# An antibody Fv against a Clostridium Hpt domain-containing protein

Target sequence: MTNTIKYNLLNWGCDVETALNRFLNDETLYLECLKMLIDDETFEKLGESIRNNDISLAFDCSHTLKGVISNLEITPMLKIVIEILEPLRRGESQGLSNKYDLLIDSRDILKRIVYSK

Starting Fv, numbered sequentially along each chain: VH: EVQLQESGPSLVKPSQTLSLTCSVTGDSVTSNLWSWIRKFPGNKLEYMGYILYDGDTGYHPSLKSRISITRDTSKNQYYLQLNSVTTEDTATYYCARGALDYWGQGTSVTVSS VL: DIVLTQSPATLSVTPGDSVSLSCRASQSIRLFLHWYQQKSHESPRLLIKYAIFSESGIPSRFSGSGSGTDFTLSINSVETEDFGMYFCQQVLEDLSTFGGGTKLEIK

Structure prediction before any mutation:
């Protein structure tokens, strides 16, 4: 993991050290897990479930994403996914499309950081 | 709460080395990312460089030949050293953490004969 | 180098006015822009990360918008404590650059 990637993750507010401790300081594995999150189909499934007003599926997708994002310590994304998950836990689905767009924007930020030169 | 405090000389002669200390409380210099920024007369900001949690550094290309950022983990401090200063290096110097979410108070440094 | 141009250099307003501060990048930086406030005798304060994400504890009257090369910091109903300097910073590169600043002052 390059100094540029480390800088940008920390500058974004990610707790890189806590995540690396969880991965026994294996930076290659951590980076591979970040790439897997970026490509996770659950993002698209969440978007579809929100558009279809499928509260049960939207909750399951957001809960799955929260678990992965939390383990990788991507704190800016974690904040957004919690703001999606908690209304769904209460059976509420209004206004989630805007929060989903923010979540996708945050994934694009992560992708730009991870694949930066 | 995280706090940063700059210390060092307020006056340095041209051609000398400027040395500043950032003292950190509420966090460890072996975590996160630690930066030096300066503000010139006229309110222009320049990002000078950083030291990462693992001790690796990055420096602004225009300063790369003259700058050094180091740390002392036992004192929980990190340092700026700027060699061969000129009057163009007169500025307020800040230390800052991470996403620049915590800043020191700043220390004014004048380079003059 | 990525150059950030802030305009106007000075903006004079009455409390209660709504204002917009501009930051233009010399090349696309996508969302990789932060906004800072610096009041007299204070250190800079982070307001907005990645063009649109408000920092914790920042009043809701502050908002960011834009992407690519054109960015805006909006202050809805300026308060007396808002006067001071405002800076943008590109964070696309780890050795980032700042804009020249906009001074927000009382009319």
């Amino acid at each position: 993991m390059t100094n540029t990637i480390k800088y940008n993750l920390l500058n974004w507010g990610c707790d890189v050290e806590t995540a690396l401790n969880r991965f026994l300081n294996d930076e290659t594995l951590y980076l591979e897990c970040l790439k897997m999150l970026i490509d996770d189909e659950t993002f698209e499934k969440l978007g579809e479930s929100i558009r279809n007003n499928d509260i049960s599926l939207a909750f399951d997708c957001s809960h799955t994403l929260k678990g992965v994002i939390s383990n990788l310590e991507i704190t800016p994304m974690l904040k957004i996914v919690i703001e999606i998950l908690e209304p769904l836990r209460r059976g509420e689905s209004q206004g989630l499309s805007n929060k989903y767009d923010l979540l996708i924007d945050s994934r694009d930020i992560l992708k730009r950081i991870v694949y930066s030169k | 709460e995280v706090q940063l405090q700059e210390s060092g000389p307020s006056l340095v002669k041209p051609s000398q080395t400027l040395s500043l200390t950032c003292s950190v409380t509420g966090d460890s210099v072996t975590s996160n990312l630690w930066s030096w920024i300066r503000k010139f007369p006229g309110n222009k900001l320049e990002y000078m460089g950083y030291i990462l949690y693992d001790g690796d550094t990055g420096y602004h290309p225009s300063l790369k030949s003259r700058i050094s950022i180091t740390r002392d983990t036992s004192k929980n401090q990190y340092y700026l050293q700027l060699n061969s200063v000129t009057t163009e290096d007169t500025a307020t110097y800040y230390c800052a953490r991470g996403a620049l979410d915590y800043w020191g108070q700043g220390t004014s440094v004048t380079v003059s004969s | 180098d990525i150059v950030l141009t802030q305009s106007p250099a000075t903006l004079s307003v009455t409390p209660g006015d709504s204002v917009s501060l501009s930051c233009r990048a010399s090349q696309s930086i996508r969302l990789f822009l932060h906004w800072y406030q610096q009041k007299s005798h204070e250190s800079p304060r982070l307001l907005i990360k990645y063009a649109i994400f408000s920092e914790s504890g920042i009043p809701s009257r502050f908002s960011g918008s834009g992407s690519g090369t054109d960015f805006t910091l909006s202050i809805n109903s300026v308060e007396t404590e808002d006067f001071g300097m405002y800076f943008c910073q590109q964070v696309l590169e780890d050795l980032s650059t700042f804009g020249g600043g906009t001074k927000l002052e009382i009319k």

All structures here are computer models, and every effect on binding is predicted from them rather than measured.

## CDR-L3 and the flanks of the site

The first variant combines light-chain Val91→Asn and Asp94→Tyr. Val91 grazes the target's Asn8 and Asn11, while Asp94 rests on its Tyr7 with a backbone hydrogen bond. As for this pair, the binder is predicted to end up binding far worse. No reliable pose emerges, leaving the cause open.

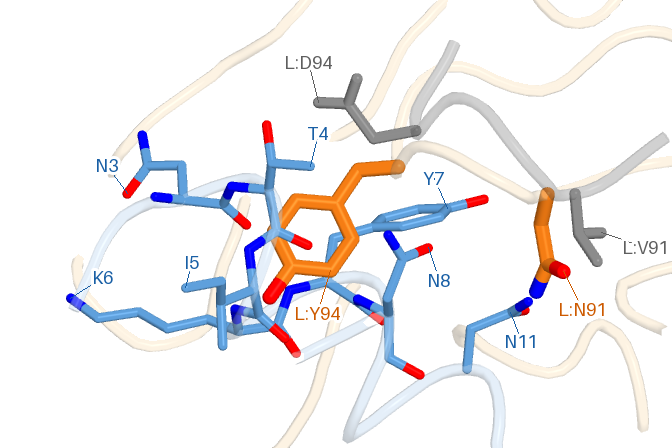
Light-chain Asp94→Tyr and Val91→Asn, laid onto the earlier pose near target Tyr7, Asn8 and Asn11, with old side chains gray, new ones orange and target residues blue. These views use one predicted model apiece and draw its polar contacts as dashes; the discussion ignores those that don't recur across predictions.

Next come heavy-chain Tyr53→Arg and light-chain Leu92→Met. Tyr53 lies against the target's Lys6, Leu10 and Glu17, and Leu92 against its Arg112. Under this variant, the modelled interaction is strongly disfavoured. The model cannot place the binder confidently; arginine may be a poor neighbour for Lys6 and Leu10.

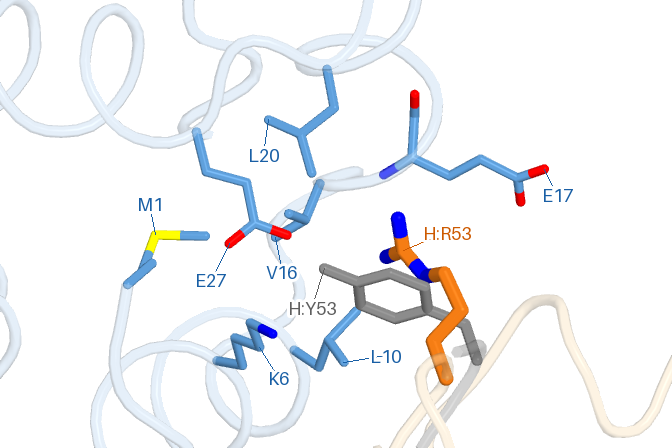
Heavy-chain Tyr53→Arg, with target Lys6, Leu10 and Glu17.

Heavy-chain Leu33→Ile, at a residue contacting the target's Tyr7 and Leu10, is paired with light-chain Val91→Pro. Within the binder, these changes greatly decrease predicted affinity. The pose is again uncertain. Isoleucine branches closer to the backbone and proline constrains it, so either could disturb its loop.

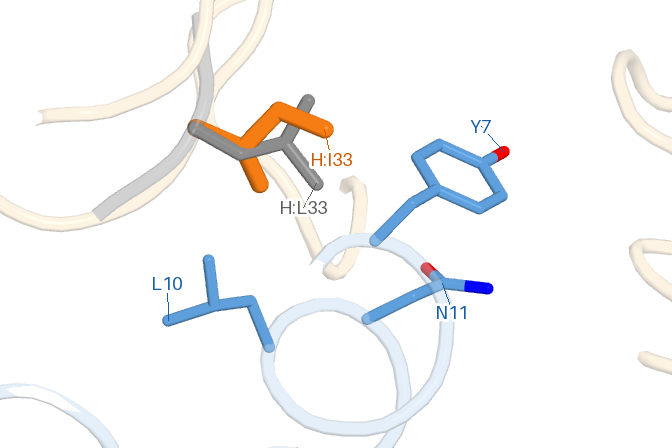
Heavy-chain Leu33→Ile, with target Tyr7, Leu10 and Asn11.

Heavy-chain Thr57→Val alters a glancing contact with the target's Asn3, and light-chain Phe53→Tyr alters a ring seated on its Ile80 and Leu102. There is reason to expect much weaker binding. No dependable pose results, but the added hydroxyl may suit that hydrophobic patch badly.

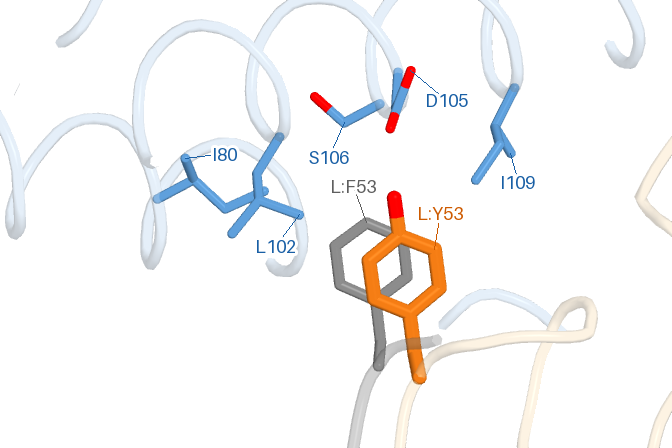
Light-chain Phe53→Tyr, with target Ile80, Leu102 and Ile109.

## CDR-H3 and CDR-H1

Heavy-chain Gly98→Tyr, where glycine brushes the target's Asn11, accompanies light-chain Asp94→His, at the contact with its Tyr7. The binder is predicted to end up binding worse. It adopts a different pose, with His94 against the target's Arg22 and Tyr98 just reaching it. The original arrangement may lack room for the new rings.

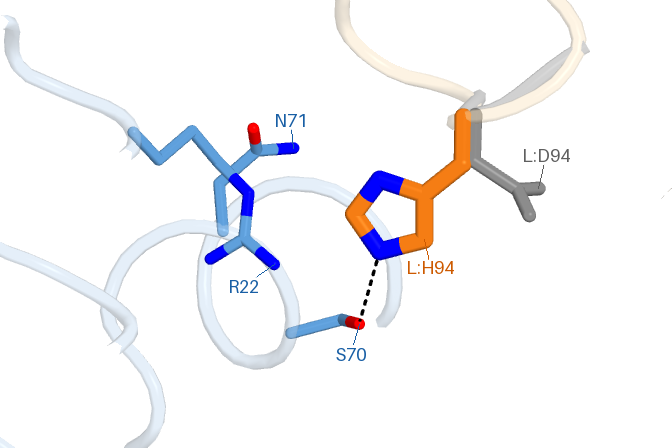
Light-chain Asp94→His, with the old binder laid onto the new pose beside target Arg22, Ser70 and Asn71.

Heavy-chain Ala99→Leu and light-chain Val91→His both enlarge residues touching the target's Asn11. Under this variant, the computed interaction is heavily disfavoured. Without a credible pose, crowding near Asn11 is only a guess.

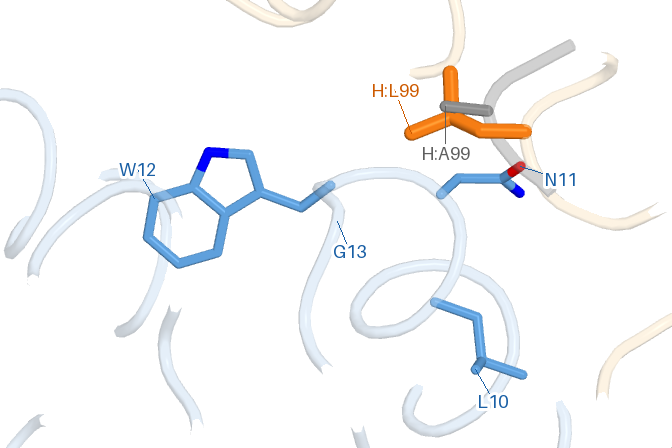
Heavy-chain Ala99→Leu, with target Leu10, Asn11, Trp12 and Gly13.

Heavy-chain Ser31→Tyr and Asn32→Val both face the target's Glu17, which Ser31 skims and Asn32 engages through a backbone hydrogen bond. Together they sharply decrease predicted affinity. No pose can be trusted, though less polar side chains could plausibly disturb the loop beside this carboxylate.

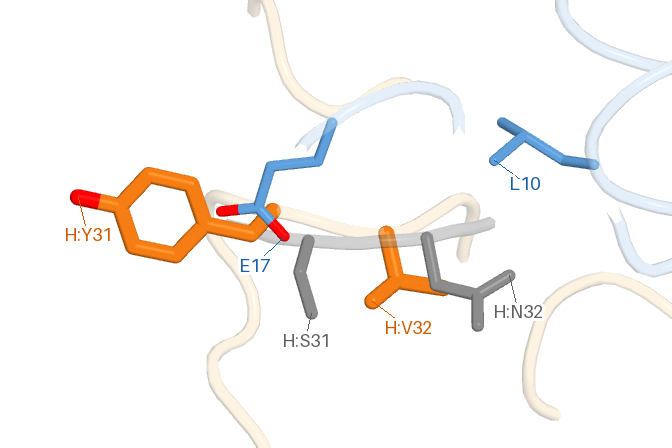
Heavy-chain Ser31→Tyr and Asn32→Val, with target Leu10 and Glu17.

## CDR-L1 and the target's C-terminal helix

The starting design, still the incumbent, now receives light-chain Arg30→Lys and Phe32→Ile. Arg30 only just meets the target's Asp108, while Phe32 covers its Ile109, Arg112 and Ile113. There is reason to expect stronger binding, and both changes carry forward. Lys30 and Ile32 each lie against Arg112. However, heavy-chain Tyr53 loses the target's Lys6 and light-chain Asp94 loses its Tyr7, so the contacts do not readily explain the gain.

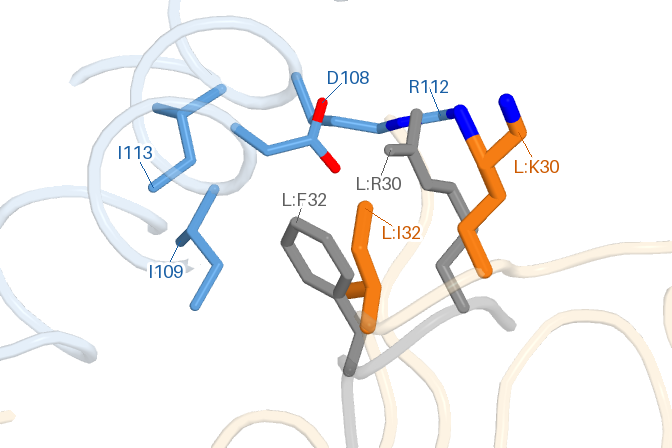
Light-chain Phe32→Ile and Arg30→Lys, with target Asp108, Ile109, Arg112 and Ile113.

Light-chain Leu31→Tyr and Phe53→Leu follow. In the incumbent both residues touch the target's Ile109, and Phe53 also touches its Leu102. As for this pair, predicted binding ends up worse. Tyr31 reaches Leu102 and hydrogen-bonds to the target's Asp105, but Leu53 holds no stable contact. Losing the ring probably outweighs the new bond.

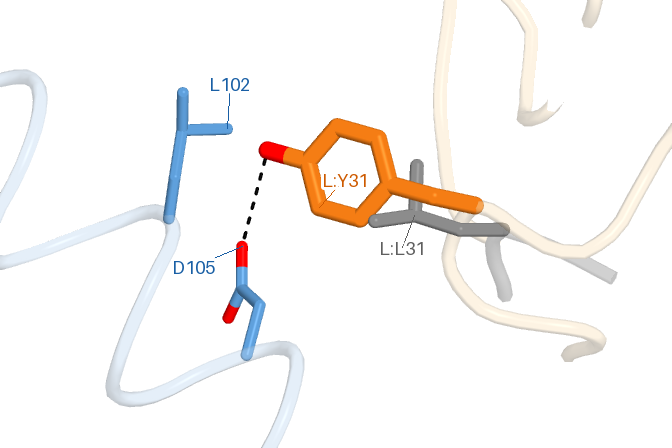
Light-chain Leu31→Tyr, with the old binder laid onto the new pose beside target Leu102 and Asp105.

The next variant joins heavy-chain Ala99→Gly with light-chain Lys30→Glu, Leu31→Thr and Asp94→Glu. On the target, Ala99 grazes Leu10 and Asn11, Lys30 contacts Arg112, Leu31 contacts Ile109, and Asp94 brushes Thr4. The modelled interaction is favoured, making this the incumbent. Glu30 forms a salt bridge with Arg112, and heavy-chain Asp56 gains a hydrogen bond to the target's Asn3. Thr31 has no lasting contact, while Gly99 and Glu94 remain marginal. Replacing like charges with opposite ones is the likeliest benefit, though no variant isolates it.

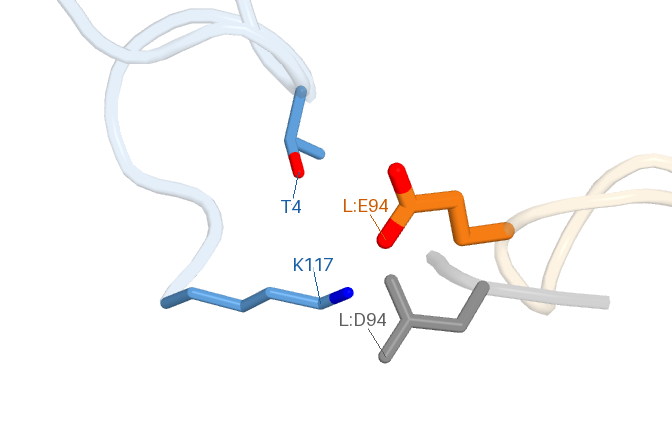
Light-chain Asp94→Glu, with the old binder laid onto the new pose beside target Thr4 and Lys117.

## The surfaces around the target's Asn11, Trp12 and Ile109

Heavy-chain Leu33→Tyr replaces a contact with the target's Tyr7, Leu10 and Asn11, and light-chain Tyr50→Val replaces one with its Trp12 and Ile109. These changes greatly decrease predicted affinity. The binder finds no convincing pose; tyrosine may overfill the first site, or valine underfill the second.

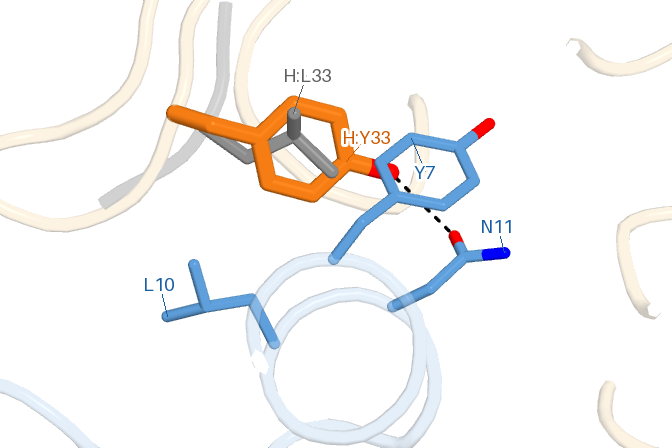
Heavy-chain Leu33→Tyr, with target Tyr7, Leu10 and Asn11.

Heavy-chain Gly99→Leu is combined with light-chain Phe53→Ile. Gly99 skims the target's Leu10 and Asn11, and Phe53 spans its Ile80, Leu102, Ser106 and Ile109. There is reason to expect much weaker binding. Leu99 contacts the target's Asn11, Trp12 and Gly13, while light-chain Val91 gains Asn11 and light-chain Leu92 a backbone hydrogen bond to Asn8. But Ile53 disengages, heavy-chain Leu33 leaves Asn11, and light-chain Lys49 loses its hydrogen bond to that residue's backbone. The added bulk seems to displace more useful contacts, compounding the loss of the ring.

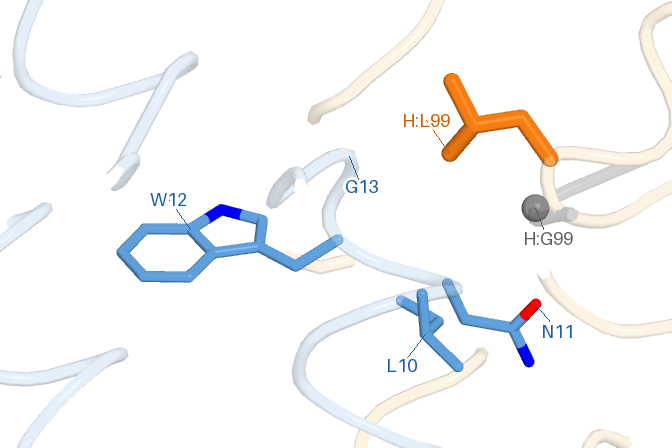
Heavy-chain Gly99→Leu, with target Leu10, Asn11, Trp12 and Gly13.

Heavy-chain Asn32→Ile, Tyr50→Glu and Gly99→Ala arrive with light-chain Ser56→Gly. Asn32 has its backbone hydrogen bond to the target's Glu17, and Tyr50 lies on the target's Tyr7. Gly99 and Ser56 only graze the target, at Leu10/Asn11 and Lys79 respectively. The binder is predicted to end up binding far worse, with no settled pose. Earlier incumbents accommodate Ala99, so suspicion falls more on Ile32 or on a charge replacing the ring beside Tyr7.

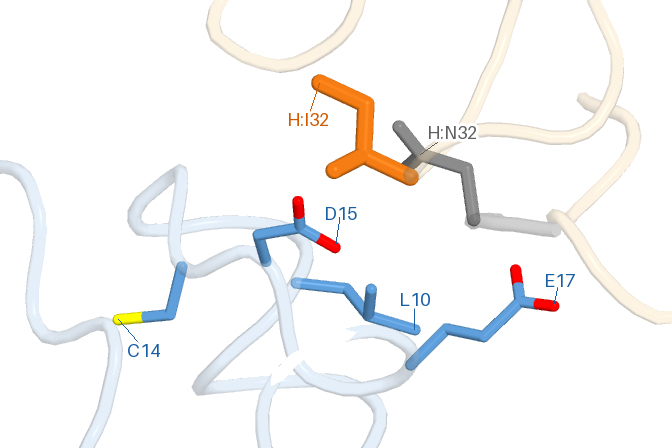
Heavy-chain Asn32→Ile, with target Leu10, Asp15 and Glu17.

Light-chain Ile32→Phe restores the starting residue where isoleucine touches the target's Arg112, alongside light-chain Ser54→Arg at a position without steady contact. The computed interaction is strongly favoured, and this becomes the incumbent. Phe32 reaches both Ile109 and Arg112, heavy-chain Leu52 gains the target's Tyr7, and light-chain Lys49 hydrogen-bonds to the backbone of its Trp12. The broader ring probably helps, although Arg54, which stays off the target, could contribute indirectly. The earlier gain with Ile32 may therefore have come from the accompanying Arg30→Lys.

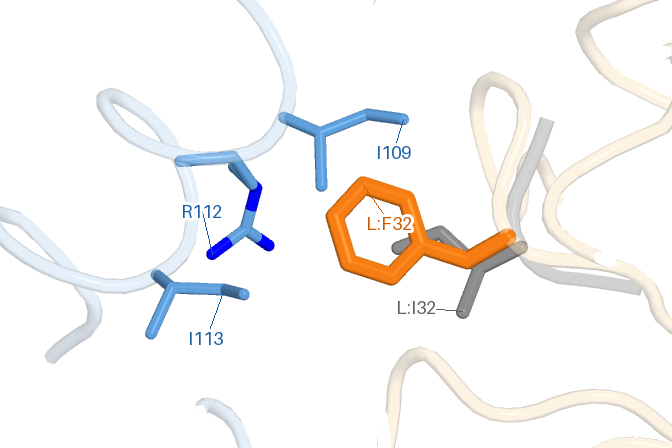
Light-chain Ile32→Phe, with target Ile109, Arg112 and Ile113.

Heavy-chain Tyr53→Ile and Gly99→Arg alter a ring on the target's Leu10 and Val16 and a glycine close to its Leu10 and Asn11. These changes decrease predicted affinity. Ile53 contacts Leu10 and Glu17, Arg99 contacts Asn11 and Gly13, and heavy-chain Ser31 hydrogen-bonds to Glu17. Meanwhile light-chain Lys49 loses its bond to Asn11, and light-chain Leu92 leaves the target's Arg112. A large residue at heavy-chain 99 again appears to unseat the light chain.

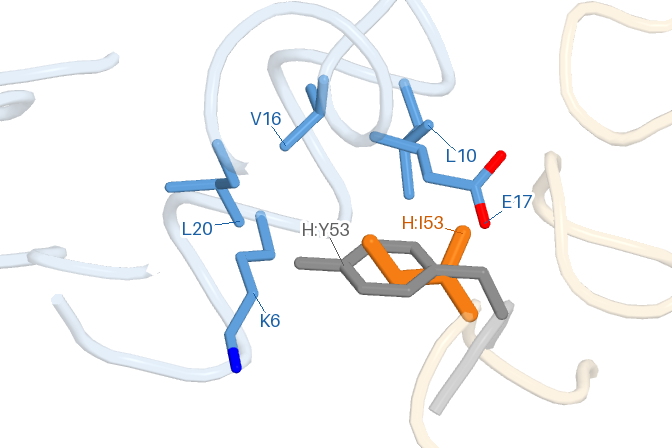
Heavy-chain Tyr53→Ile, with target Leu10, Val16 and Glu17.

## What the target asks of a binder

The best design carries heavy-chain Ala99→Gly and light-chain Arg30→Glu, Leu31→Thr, Ser54→Arg and Asp94→Glu. It is predicted to bind far better than the start, with a confidently modelled interface.

Final sequence: VH: EVQLQESGPSLVKPSQTLSLTCSVTGDSVTSNLWSWIRKFPGNKLEYMGYILYDGDTGYHPSLKSRISITRDTSKNQYYLQLNSVTTEDTATYYCARGGLDYWGQGTSVTVSS VL: DIVLTQSPATLSVTPGDSVSLSCRASQSIETFLHWYQQKSHESPRLLIKYAIFRESGIPSRFSGSGSGTDFTLSINSVETEDFGMYFCQQVLEELSTFGGGTKLEIK

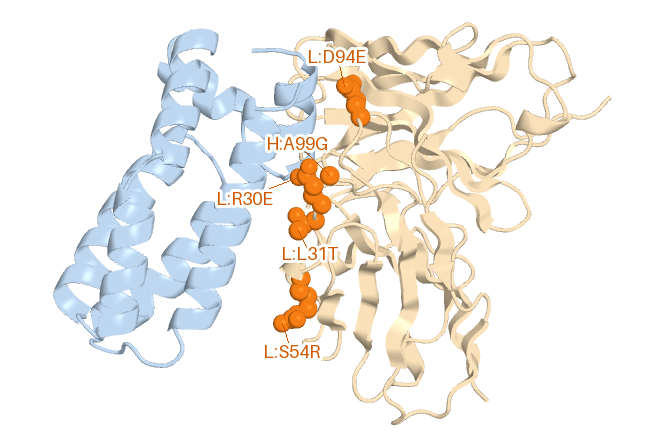
The final complex, with the target pale blue, the binder pale orange and side chains that differ from the start as orange spheres.

Because changes always come in groups, preferences at single positions remain inferences. On the heavy chain, the predictions favour hydrophobic and aromatic side chains: Leu33, Tyr50 and Leu52 around the target's Tyr7, and Tyr53 over its Leu10 and Val16. Heavy-chain Asp54 and Asp56 supply acidic partners for the target's Lys6 and Asn3.

On the light chain, they favour Phe53 on the target's Ile80, Leu102 and Ile109, Tyr50 on its Trp12 and Ile109, and Glu30, Phe32 and Leu92 around its Arg112. Light-chain Lys49 bonds to the target's backbone at Asn11 and Trp12, and light-chain Glu94 meets its Thr4 and Tyr7.

The predictions argue against bulk at heavy-chain 98 and 99, rings at light-chain 94, and branched hydrophobic replacements for heavy-chain Asn32. Every variant replacing heavy-chain Leu33 or Tyr53, or light-chain Val91 or Phe53, is predicted to bind less well, so these are best retained.